The target is a helix-turn-helix transcriptional regulator from Bacillota.

Target sequence: MNIAATIIEIRKQRKMTQEDFAKLFHVTRQTVSNWENEKSYPDIKTLVEISDEFDISLDNPADH

Starting antibody Fv (numbered sequentially along each chain, with its residues marked HC or LC and the target's left unmarked): VH: EVQLLESGGGLVQPGGSLRLSCAASGFTIDDYSMSWVRQAPGKGLEWVSAILSFKDRTYYADSVKGRFTISRDNSKNTLYLQMNSLRAEDTAVYYCARWGPNDGYYFDLWGRGTLVTVSS VL: QSVLTQPPSVSAAPGQKVTISCSGSSSNIILNGLSWYQQLPGTAPKLLIYDANKRASGIPDRFSGSKSGTSATLGITGLQTGDEADYYCGTFDFSKFAFVFGGGTKLTVL

The predicted pose of the binder on its target:
């Protein structure tokens, strides 16, 4: 599962808007939208922070 | 001048160990994510390992997991690769590579490489 | 066994243009983060292009990058004999949290 699909799944499971997700990681809603539409991707610090916040493995998001 | 300089390559028997060093100059190594990339003779580039600027998280290619360990000593401005249980297929030139600014997903600075030969 | 596919070789005459393709799977390849590297004979790789289309510092504008769908392309115009090298694309594979390179393309300038 790529990072875009992972972000969408997290948001839907946690009932978060793109804006809610964006505030949590100190980015704009448009930035999260761009991630989900594969127009850009998070920097490595943000990827680690997402993993830490939602307790998921970035090596293989399905391996908890 | 901004440089990376690898050392510690050489001839080693299968099952042996070797530690590679990469001395950084002209920049502070812990401000960047860093990688080792290898190239077997006559072959393409293969990413080996990374250590991130954020929390020093480490990652490895499947081919080396459990055998290789990436680390750095910020007081010496030096990156290391500890290679254990070496195999013939580990024979390669090993490059130290710096990730782009702000952890950009590319390698903007490369060392000259150091040759590791694993042979009986 | 690269997840990025490049042609093994390309050739063109001095002064001509050549393109080198790099194709990946749409589900696991970050198309906005693809980079290109030049490796001259006997030397370390050098970054040419990052983020698919941005030239690294000091790289002349006859080198260009683009992407479309699941493919990226390196373009080289005004070919010189000094451009004869191996060229690699690379990208971060988030599904494995690993960087991957294409198999490389040997450019011969005839």
């Amino acid at each position: 599962m790529n990072i875009a699909a992972t972000i969408i799944e997290i948001r839907k499971q946690r009932k978060m808007t793109q804006e809610d997700f964006a505030k949590l990681f100190h980015v704009t809603r448009q930035t999260v939208s761009n991630w989900e539409n594969e127009k850009s991707y998070p920097d490595i610090k943000t990827l680690v922070e997402i993993s830490d916040e939602f307790d998921i493995s970035l090596d293989n998001p399905a391996d908890h | 001048e901004v440089q990376l300089l690898e050392s510690g390559g050489g001839l080693v028997q299968p099952g042996g160990s070797l530690r590679l060093s990469c001395a950084a100059s002209g920049f502070t190594i812990d401000d960047y994510s860093m990688s080792w990339v290898r190239q077997a003779p006559g072959k393409g580039l293969e990413w080996v390992s990374a250590i991130l600027s954020f929390k020093d998280r480490t990652y490895y290619a499947d081919s080396v997991k459990g055998r290789f360990t990436i680390s750095r000593d910020n007081s010496k401005n030096t990156l290391y690769l500890q290679m254990n249980s070496l195999r013939a297929e580990d024979t390669a030139v090993y490059y130290c590579a710096r990730w782009g600014p702000n952890d950009g997903y590319y390698f903007d600075l490369w060392g000259r490489g150091t040759l590791v030969t694993v042979s009986s | 066994q690269s997840v990025l596919t490049q042609p093994p070789s390309v050739s063109a005459a001095p002064g001509q243009k050549v393109t080198i393709s790099c194709s990946g799977s749409s589900s696991n390849i970050i198309l906005n983060g693809l980079s290109w590297y030049q490796q001259l004979p006997g030397t370390a790789p050098k970054l040419l292009i990052y983020d698919a289309n941005k030239r690294a510092s000091g790289i002349p504008d006859r080198f260009s990058g683009s992407k479309s769908g699941t493919s990226a392309t390196l373009g080289i115009t005004g070919l010189q004999t000094g451009d004869e090298a191996d060229y690699y694309c690379g990208t971060f594979d988030f599904s494995k949290f690993a960087f991957v390179f294409g198999g490389g393309t040997k450019l011969t300038v005839l």

All the structures and outcomes here come from model predictions, and none from experiment.

The first variant has leucine in place of HC Phe54 and aspartate in place of LC Gly33. The predicted outcome is a loss of binding against the starting design, which remains the reference. HC Phe54 rests on the target's Lys45 and Val48, and LC Gly33 grazes Tyr41. The variant has no reliable pose, so a smaller side chain at one site or a charge beside Tyr41 could be responsible.

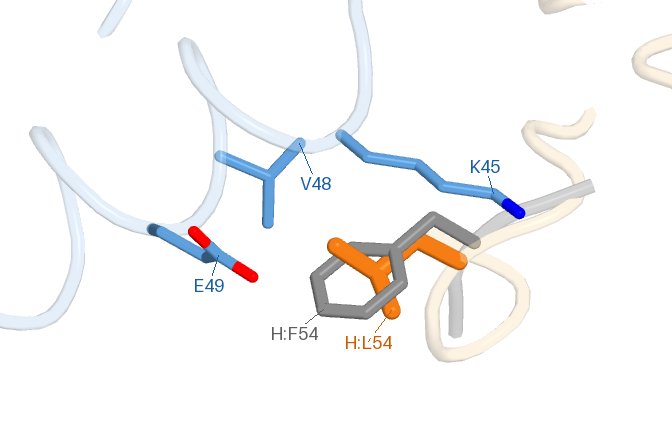
Leucine in place of HC Phe54 with target Lys45, Val48 and Glu49, showing the old side chain in gray, the new in orange and the target in blue. Only one of the repeated predictions is pictured each time, with dashes for its possible hydrogen bonds; some don't hold up in repeat predictions, and the text doesn't count them.

Next come glycine in place of HC Ser33, phenylalanine in place of HC Tyr105 and tyrosine in place of LC Phe97. As far as predicted binding goes, the set is detrimental. HC Ser33 has no regular contact, but HC Tyr105 hydrogen-bonds to the backbone of Pro42 and Ile44, and LC Phe97 lies against Ile44, Leu47 and Leu58. Removing one hydroxyl and adding another among hydrophobic residues could both hurt, though no dependable pose is available to check.

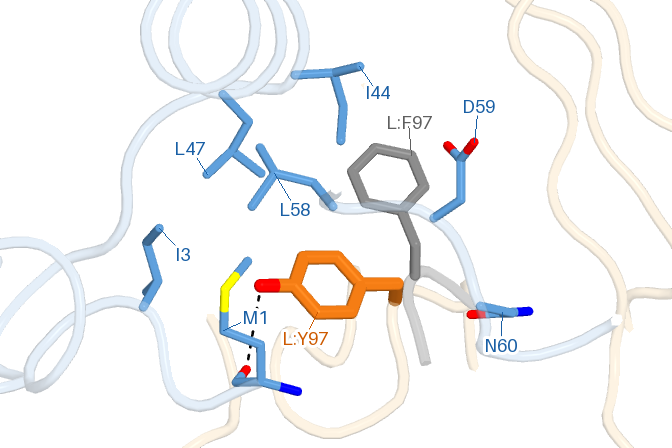
Tyrosine in place of LC Phe97, with target residues including Ile44, Leu47 and Leu58.

When asparagine in place of HC Asp103 and leucine in place of HC Tyr105 enter the reference, predicted binding holds steady. The pose moves, and the asparagine reaches beyond Ile44 to Asp43 and Lys45, adding a main-chain hydrogen bond with Ile44. The leucine keeps Tyr41 and Ile44 but gives up Leu47 and the tyrosine's hydrogen bonds. A gain and a loss may be cancelling.

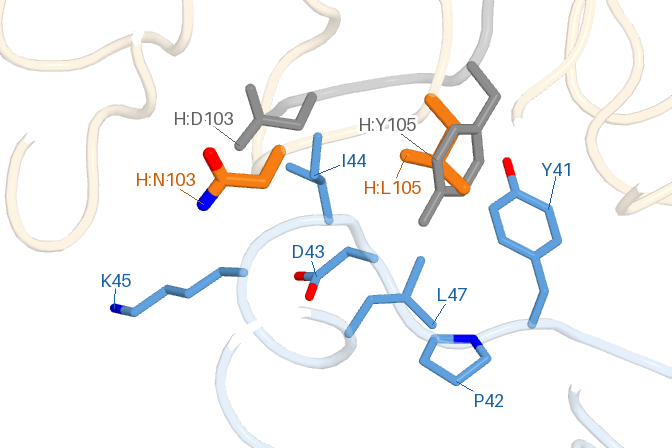
Leucine in place of HC Tyr105 and asparagine in place of HC Asp103, with target Tyr41 through Lys45 and Leu47.

The modeled complex suggests that tyrosine in place of LC Asn32, with methionine in place of LC Asp51, leaves binding about the same. The new ring lies on Ser40 and Tyr41, replacing hydrogen bonds to the backbone of Glu38 and Lys39. Methionine loses the aspartate's hydrogen bond to Tyr41 and finds nothing lasting in return.

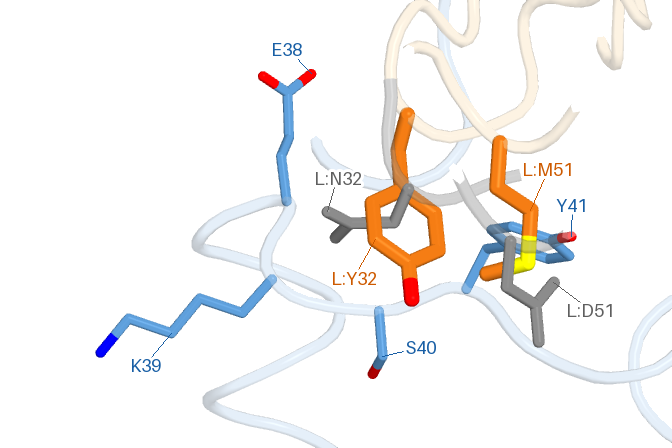
Tyrosine in place of LC Asn32 and methionine in place of LC Asp51, with target Glu38 through Tyr41.

The next mutation is leucine in place of LC Ile30, and no net effect on binding is predicted. Isoleucine sits against Tyr41, whereas leucine only brushes Glu38 in a shifted pose. LC Asp51 loses its bond to Tyr41 while LC Phe92 reaches Ile44, which perhaps compensates.

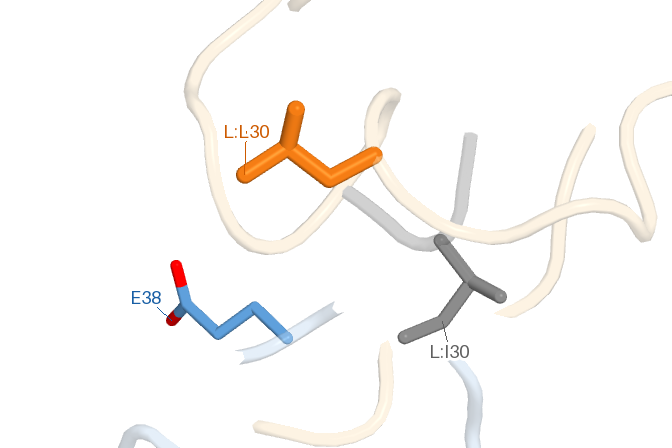
Leucine in place of LC Ile30 with target Glu38, the old binder overlaid on the new pose.

Lysine in place of LC Ser27 is binding-neutral in the prediction. Serine only skims Asn2 and lysine has no consistent partner, so little changes at this edge of the interface.

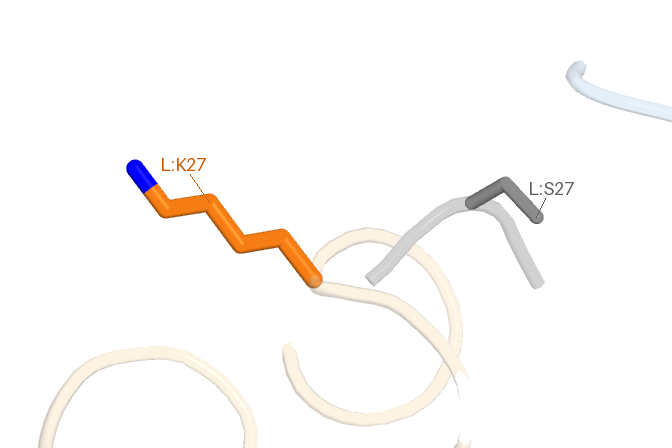
Lysine in place of LC Ser27, the old binder overlaid on the new pose, with no target residue near enough to draw.

For glycine in place of HC Asp103 together with aspartate in place of LC Asn32, the predicted outcome is little change. Glycine has only faint contact with Asp43 and Ile44, and the new aspartate gives up the backbone bonds to Glu38 and Lys39. Apparently neither original side chain is indispensable.

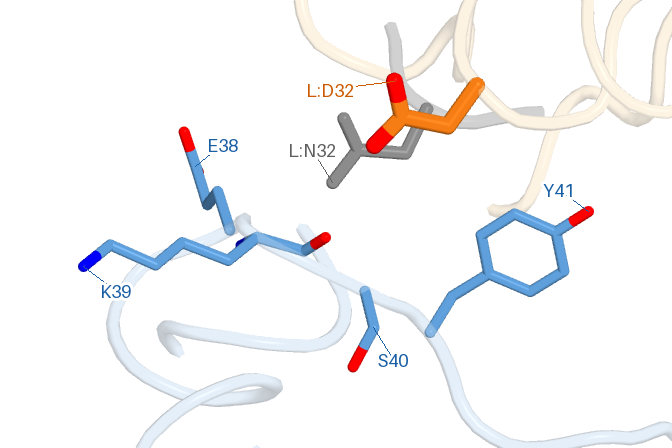
Aspartate in place of LC Asn32, with target Glu38 through Tyr41.

Tyrosine in place of HC Phe54, paired with arginine in place of LC Ser26, is neutral as far as modeled binding goes. Tyrosine keeps Lys45 and Val48 and adds a hydrogen bond to Glu49, while arginine just reaches Glu38. However, the pose shifts and Tyr41 loses both HC Tyr105 and its bond to LC Asp51, possibly offsetting the new bond.

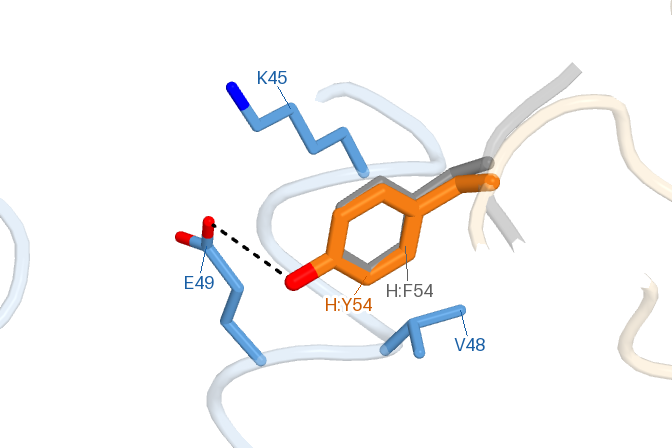
Tyrosine in place of HC Phe54, with target Lys45, Val48 and Glu49.

When leucine in place of LC Asn32 is introduced, predicted binding improves, and this variant becomes the reference. Leucine trades the backbone bonds to Glu38 and Lys39 for packing against Ser40 and Tyr41, and LC Phe92 gains Ile44. Nonpolar cover for the Tyr41 ring seems to be worth more than those bonds, which compete with water. Tyrosine made similar contacts without a net gain, but it came with a second mutation.

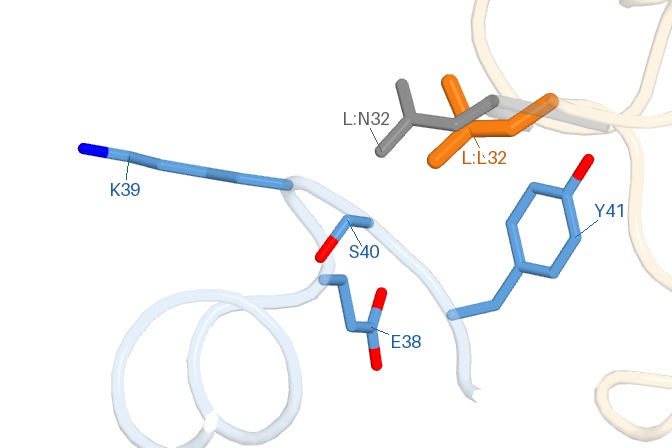
Leucine in place of LC Asn32, with target Glu38 through Tyr41.

With tyrosine in place of HC Phe54 and valine in place of LC Ser95, the model suggests looser binding than in the new reference. Tyrosine again bonds to Glu49, but valine loses the serine's main-chain hydrogen bond with Asp59 and makes only glancing contacts. HC Trp99 also leaves Ile44, LC Ile30 leaves Tyr41 and LC Leu32 leaves Ser40. These scattered losses may explain the result, but cannot be assigned to either mutation.

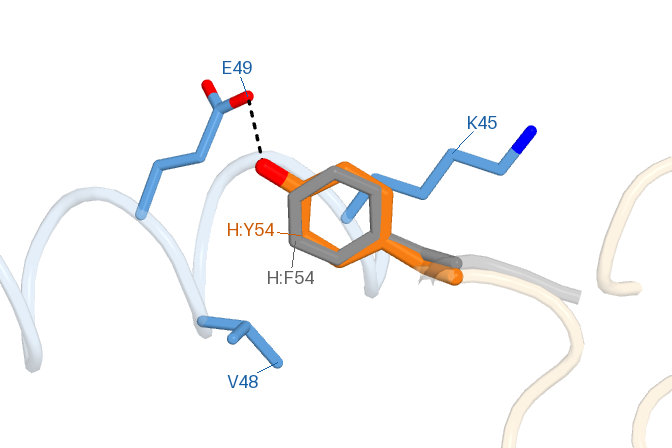
Tyrosine in place of HC Phe54, with target Lys45, Val48 and Glu49.

The binder next takes asparagine in place of HC Asp103, alanine in place of LC Gly33 and isoleucine in place of LC Ser95. A large enhancement is predicted, and all three are carried forward. Asparagine adds contact with Asp43 and a main-chain bond with Ile44, and a neutral amide plausibly suits the acidic Asp43 better than a carboxylate does. Alanine's methyl group settles on Tyr41, where glycine hardly reached. Isoleucine gives up the bond with Asp59 and only skims Ile56 through Asp59. Elsewhere, LC Ser27 bonds to the backbone of Met1, LC Leu32 gains Glu38 and LC Phe94 gains Thr6, while HC Arg57 leaves Val48. No single mutation can be given the credit.

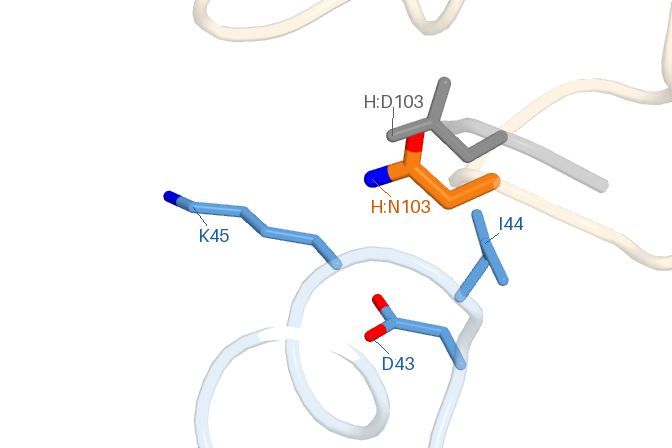
Asparagine in place of HC Asp103, with target Asp43, Ile44 and Lys45.

Alanine in place of HC Thr58, isoleucine in place of LC Asp51 and threonine in place of LC Phe94 are together a predicted loss for binding. HC Thr58 has only a faint contact with Ala62 to lose. Isoleucine cannot hydrogen-bond to Tyr41, and the new threonine keeps Ile3 and Leu47 but loses Asn2 and Thr6 as the pose shifts. The missing ring is a reasonable suspect, since LC Asp51 was replaced earlier without a net cost.

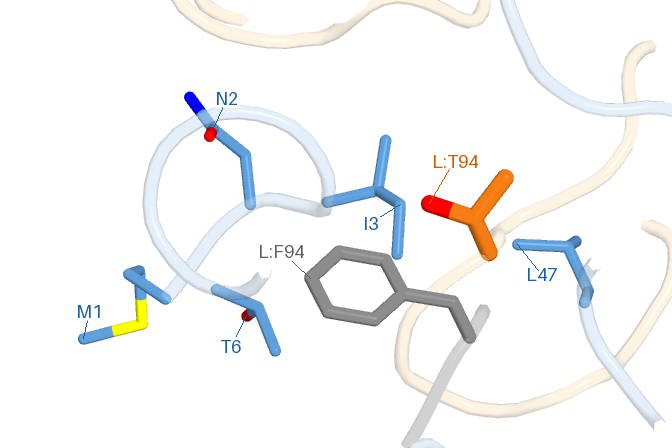
Threonine in place of LC Phe94, with target Met1, Asn2, Ile3, Thr6 and Leu47.

The predicted outcome of leucine in place of HC Tyr105, this time alone, is weaker engagement. Tyrosine lies against Tyr41, Asp43, Ile44 and Leu47 and bonds to the backbone of Pro42, Asp43 and Ile44. Leucine retains only the packing on Tyr41 and Ile44, and HC Asn103 loses Asp43 too. The site appears to want both the ring's reach and its hydroxyl. In the earlier neutral pairing, the newly added HC Asn103 may have masked this cost.

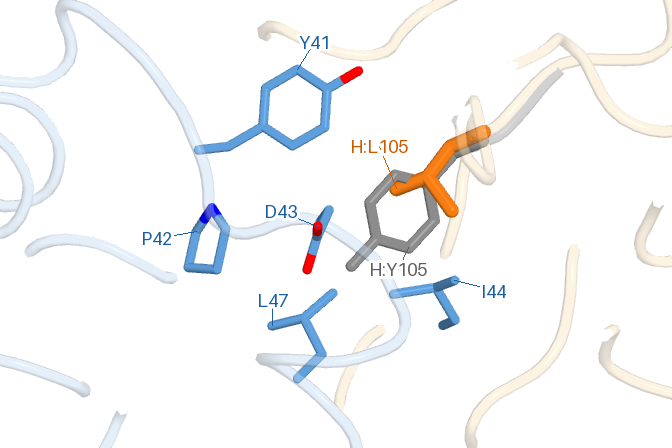
Leucine in place of HC Tyr105, with target Tyr41 through Ile44 and Leu47.

As far as predicted binding goes, tyrosine in place of HC Phe54 with serine in place of HC Gly104 is beneficial, and both join the reference. Tyrosine leaves Ile44, keeps Lys45 and Val48, and bonds to Glu49. Serine lightly touches Ile44, and LC Ser27 gains a main-chain bond with Asn2. The Glu49 bond also appeared in a neutral variant and a weaker one, so it cannot explain the gain alone. The serine or the accumulated mutations may matter.

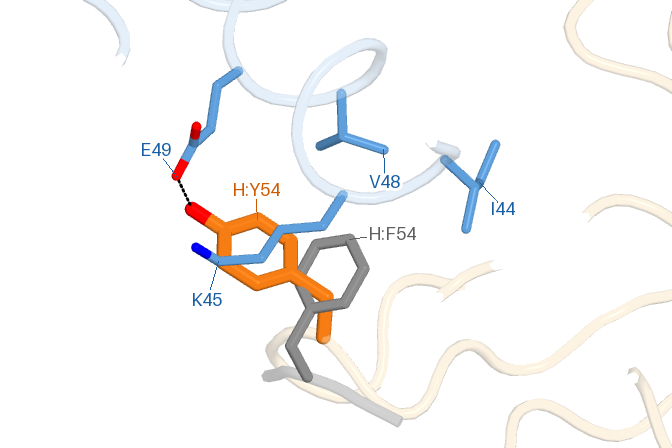
Tyrosine in place of HC Phe54, with target Ile44, Lys45, Val48 and Glu49.

When the reference receives leucine in place of HC Arg57, leucine in place of LC Ile95 and valine in place of LC Phe97, predicted binding declines sharply. The salt bridge from HC Arg57 to Asp52 disappears, and LC Leu95 rests on Asp59 without isoleucine's main-chain bond to Ser57. LC Phe97 spans Leu47, Val48, Ser51 and Ser57 and bonds through its backbone to Asn60, whereas valine holds no lasting contact. HC Tyr105 also loses Leu47. Both the broken charge pair and the uncovered hydrophobic patch are plausible causes.

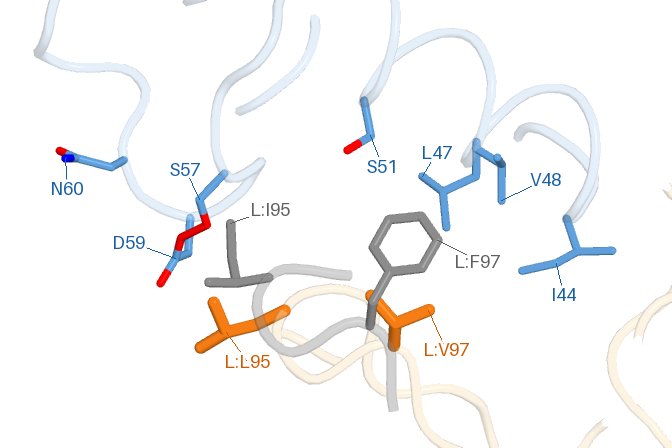
Valine in place of LC Phe97 and leucine in place of LC Ile95, with target residues including Leu47, Val48, Ser51, Ser57 and Asp59.

The modeled complex suggests that tryptophan in place of HC Tyr54, threonine in place of HC Tyr59 and serine in place of LC Phe97 loosen binding greatly. Tryptophan keeps the same neighbors but lacks the bond to Glu49. Threonine loses Asn60 and only grazes Asp59, and serine exchanges the phenylalanine's broad contacts for Leu58 alone. Both large drops involve shrinking LC Phe97, which points to that ring without isolating it.

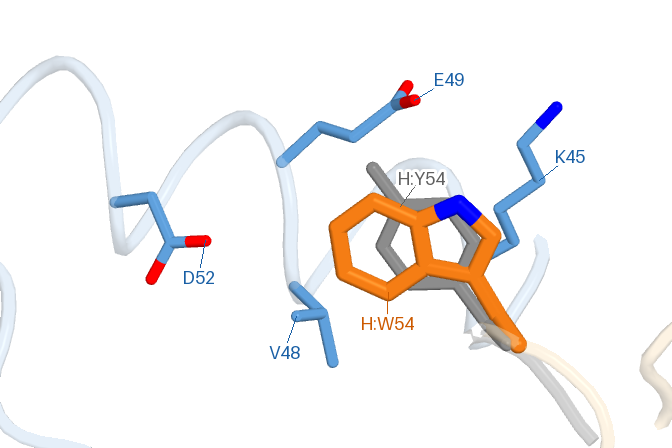
Tryptophan in place of HC Tyr54, with target Lys45, Val48, Glu49 and Asp52.

Another variant has histidine in place of HC Tyr59, histidine in place of LC Asn28 and glutamate in place of LC Asp51. No net effect on binding is predicted. HC His59 loses Asn60, LC His28 remains marginal near Met1, and the longer glutamate drops the bond to Tyr41. HC Trp99 regains Ile44, but the contacts do not fully explain why the losses cost so little.

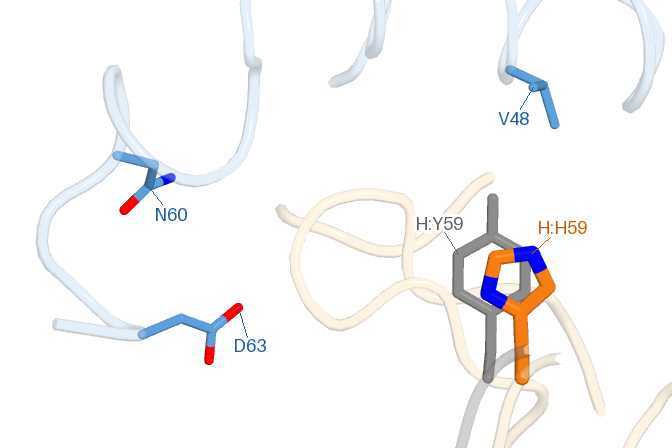
Histidine in place of HC Tyr59, with target Val48, Asn60 and Asp63.

Leucine in place of HC Tyr105, now on the current reference, is a predicted loss for binding. The backbone bonds to Pro42, Asp43 and Ile44 again vanish, leaving packing on Tyr41 and Ile44. Leu47 loses both this residue and LC Phe94, which suggests that the tyrosine also helps seat its neighbors.

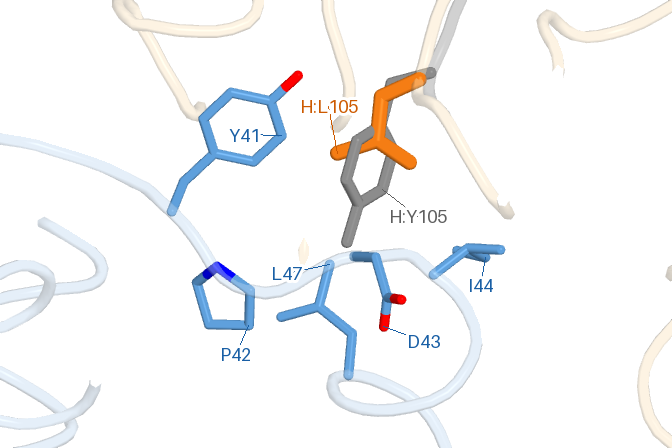
Leucine in place of HC Tyr105, with target Tyr41 through Ile44 and Leu47.

The best design overall is therefore the reference carrying HC Tyr54, Asn103 and Ser104 with LC Leu32, Ala33 and Ile95. It is predicted to bind far better than the starting design, with a confidently modeled interface.

Final sequence: VH: EVQLLESGGGLVQPGGSLRLSCAASGFTIDDYSMSWVRQAPGKGLEWVSAILSYKDRTYYADSVKGRFTISRDNSKNTLYLQMNSLRAEDTAVYYCARWGPNNSYYFDLWGRGTLVTVSS VL: QSVLTQPPSVSAAPGQKVTISCSGSSSNIILLALSWYQQLPGTAPKLLIYDANKRASGIPDRFSGSKSGTSATLGITGLQTGDEADYYCGTFDFIKFAFVFGGGTKLTVL

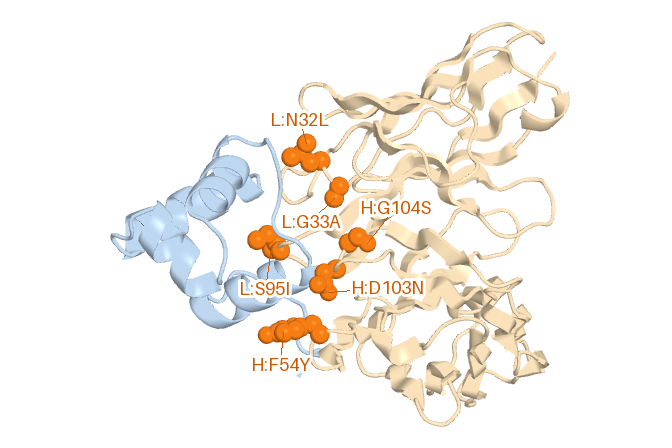
The whole final complex, with the target in pale blue, the binder in pale orange and the side chains that differ from the start as orange spheres.

The predictions favor a binder that covers the target's Tyr41, Ile44, Leu47 and Val48 with aromatic and aliphatic side chains while hydrogen-bonding to the backbone from Pro42 to Ile44. Tyrosine at HC 105 does both jobs, and leucine at LC 32 is the one individually demonstrated gain in the model. With less certainty, because they were changed in groups, the predictions favor phenylalanines at LC 94 and 97, asparagine at HC 103 beside Asp43, alanine at LC 33 against Tyr41, tyrosine at HC 54 facing Glu49 and arginine at HC 57 facing Asp52. HC Ser104 and LC Ile95 accompany gains but have less clear roles, while HC 59 and LC 27, 30 and 51 tolerate some change. The predictions mainly warn against shrinking the aromatics at HC 105, LC 94 and LC 97, and more tentatively against aspartate at LC 33 or breaking the salt bridge to Asp52.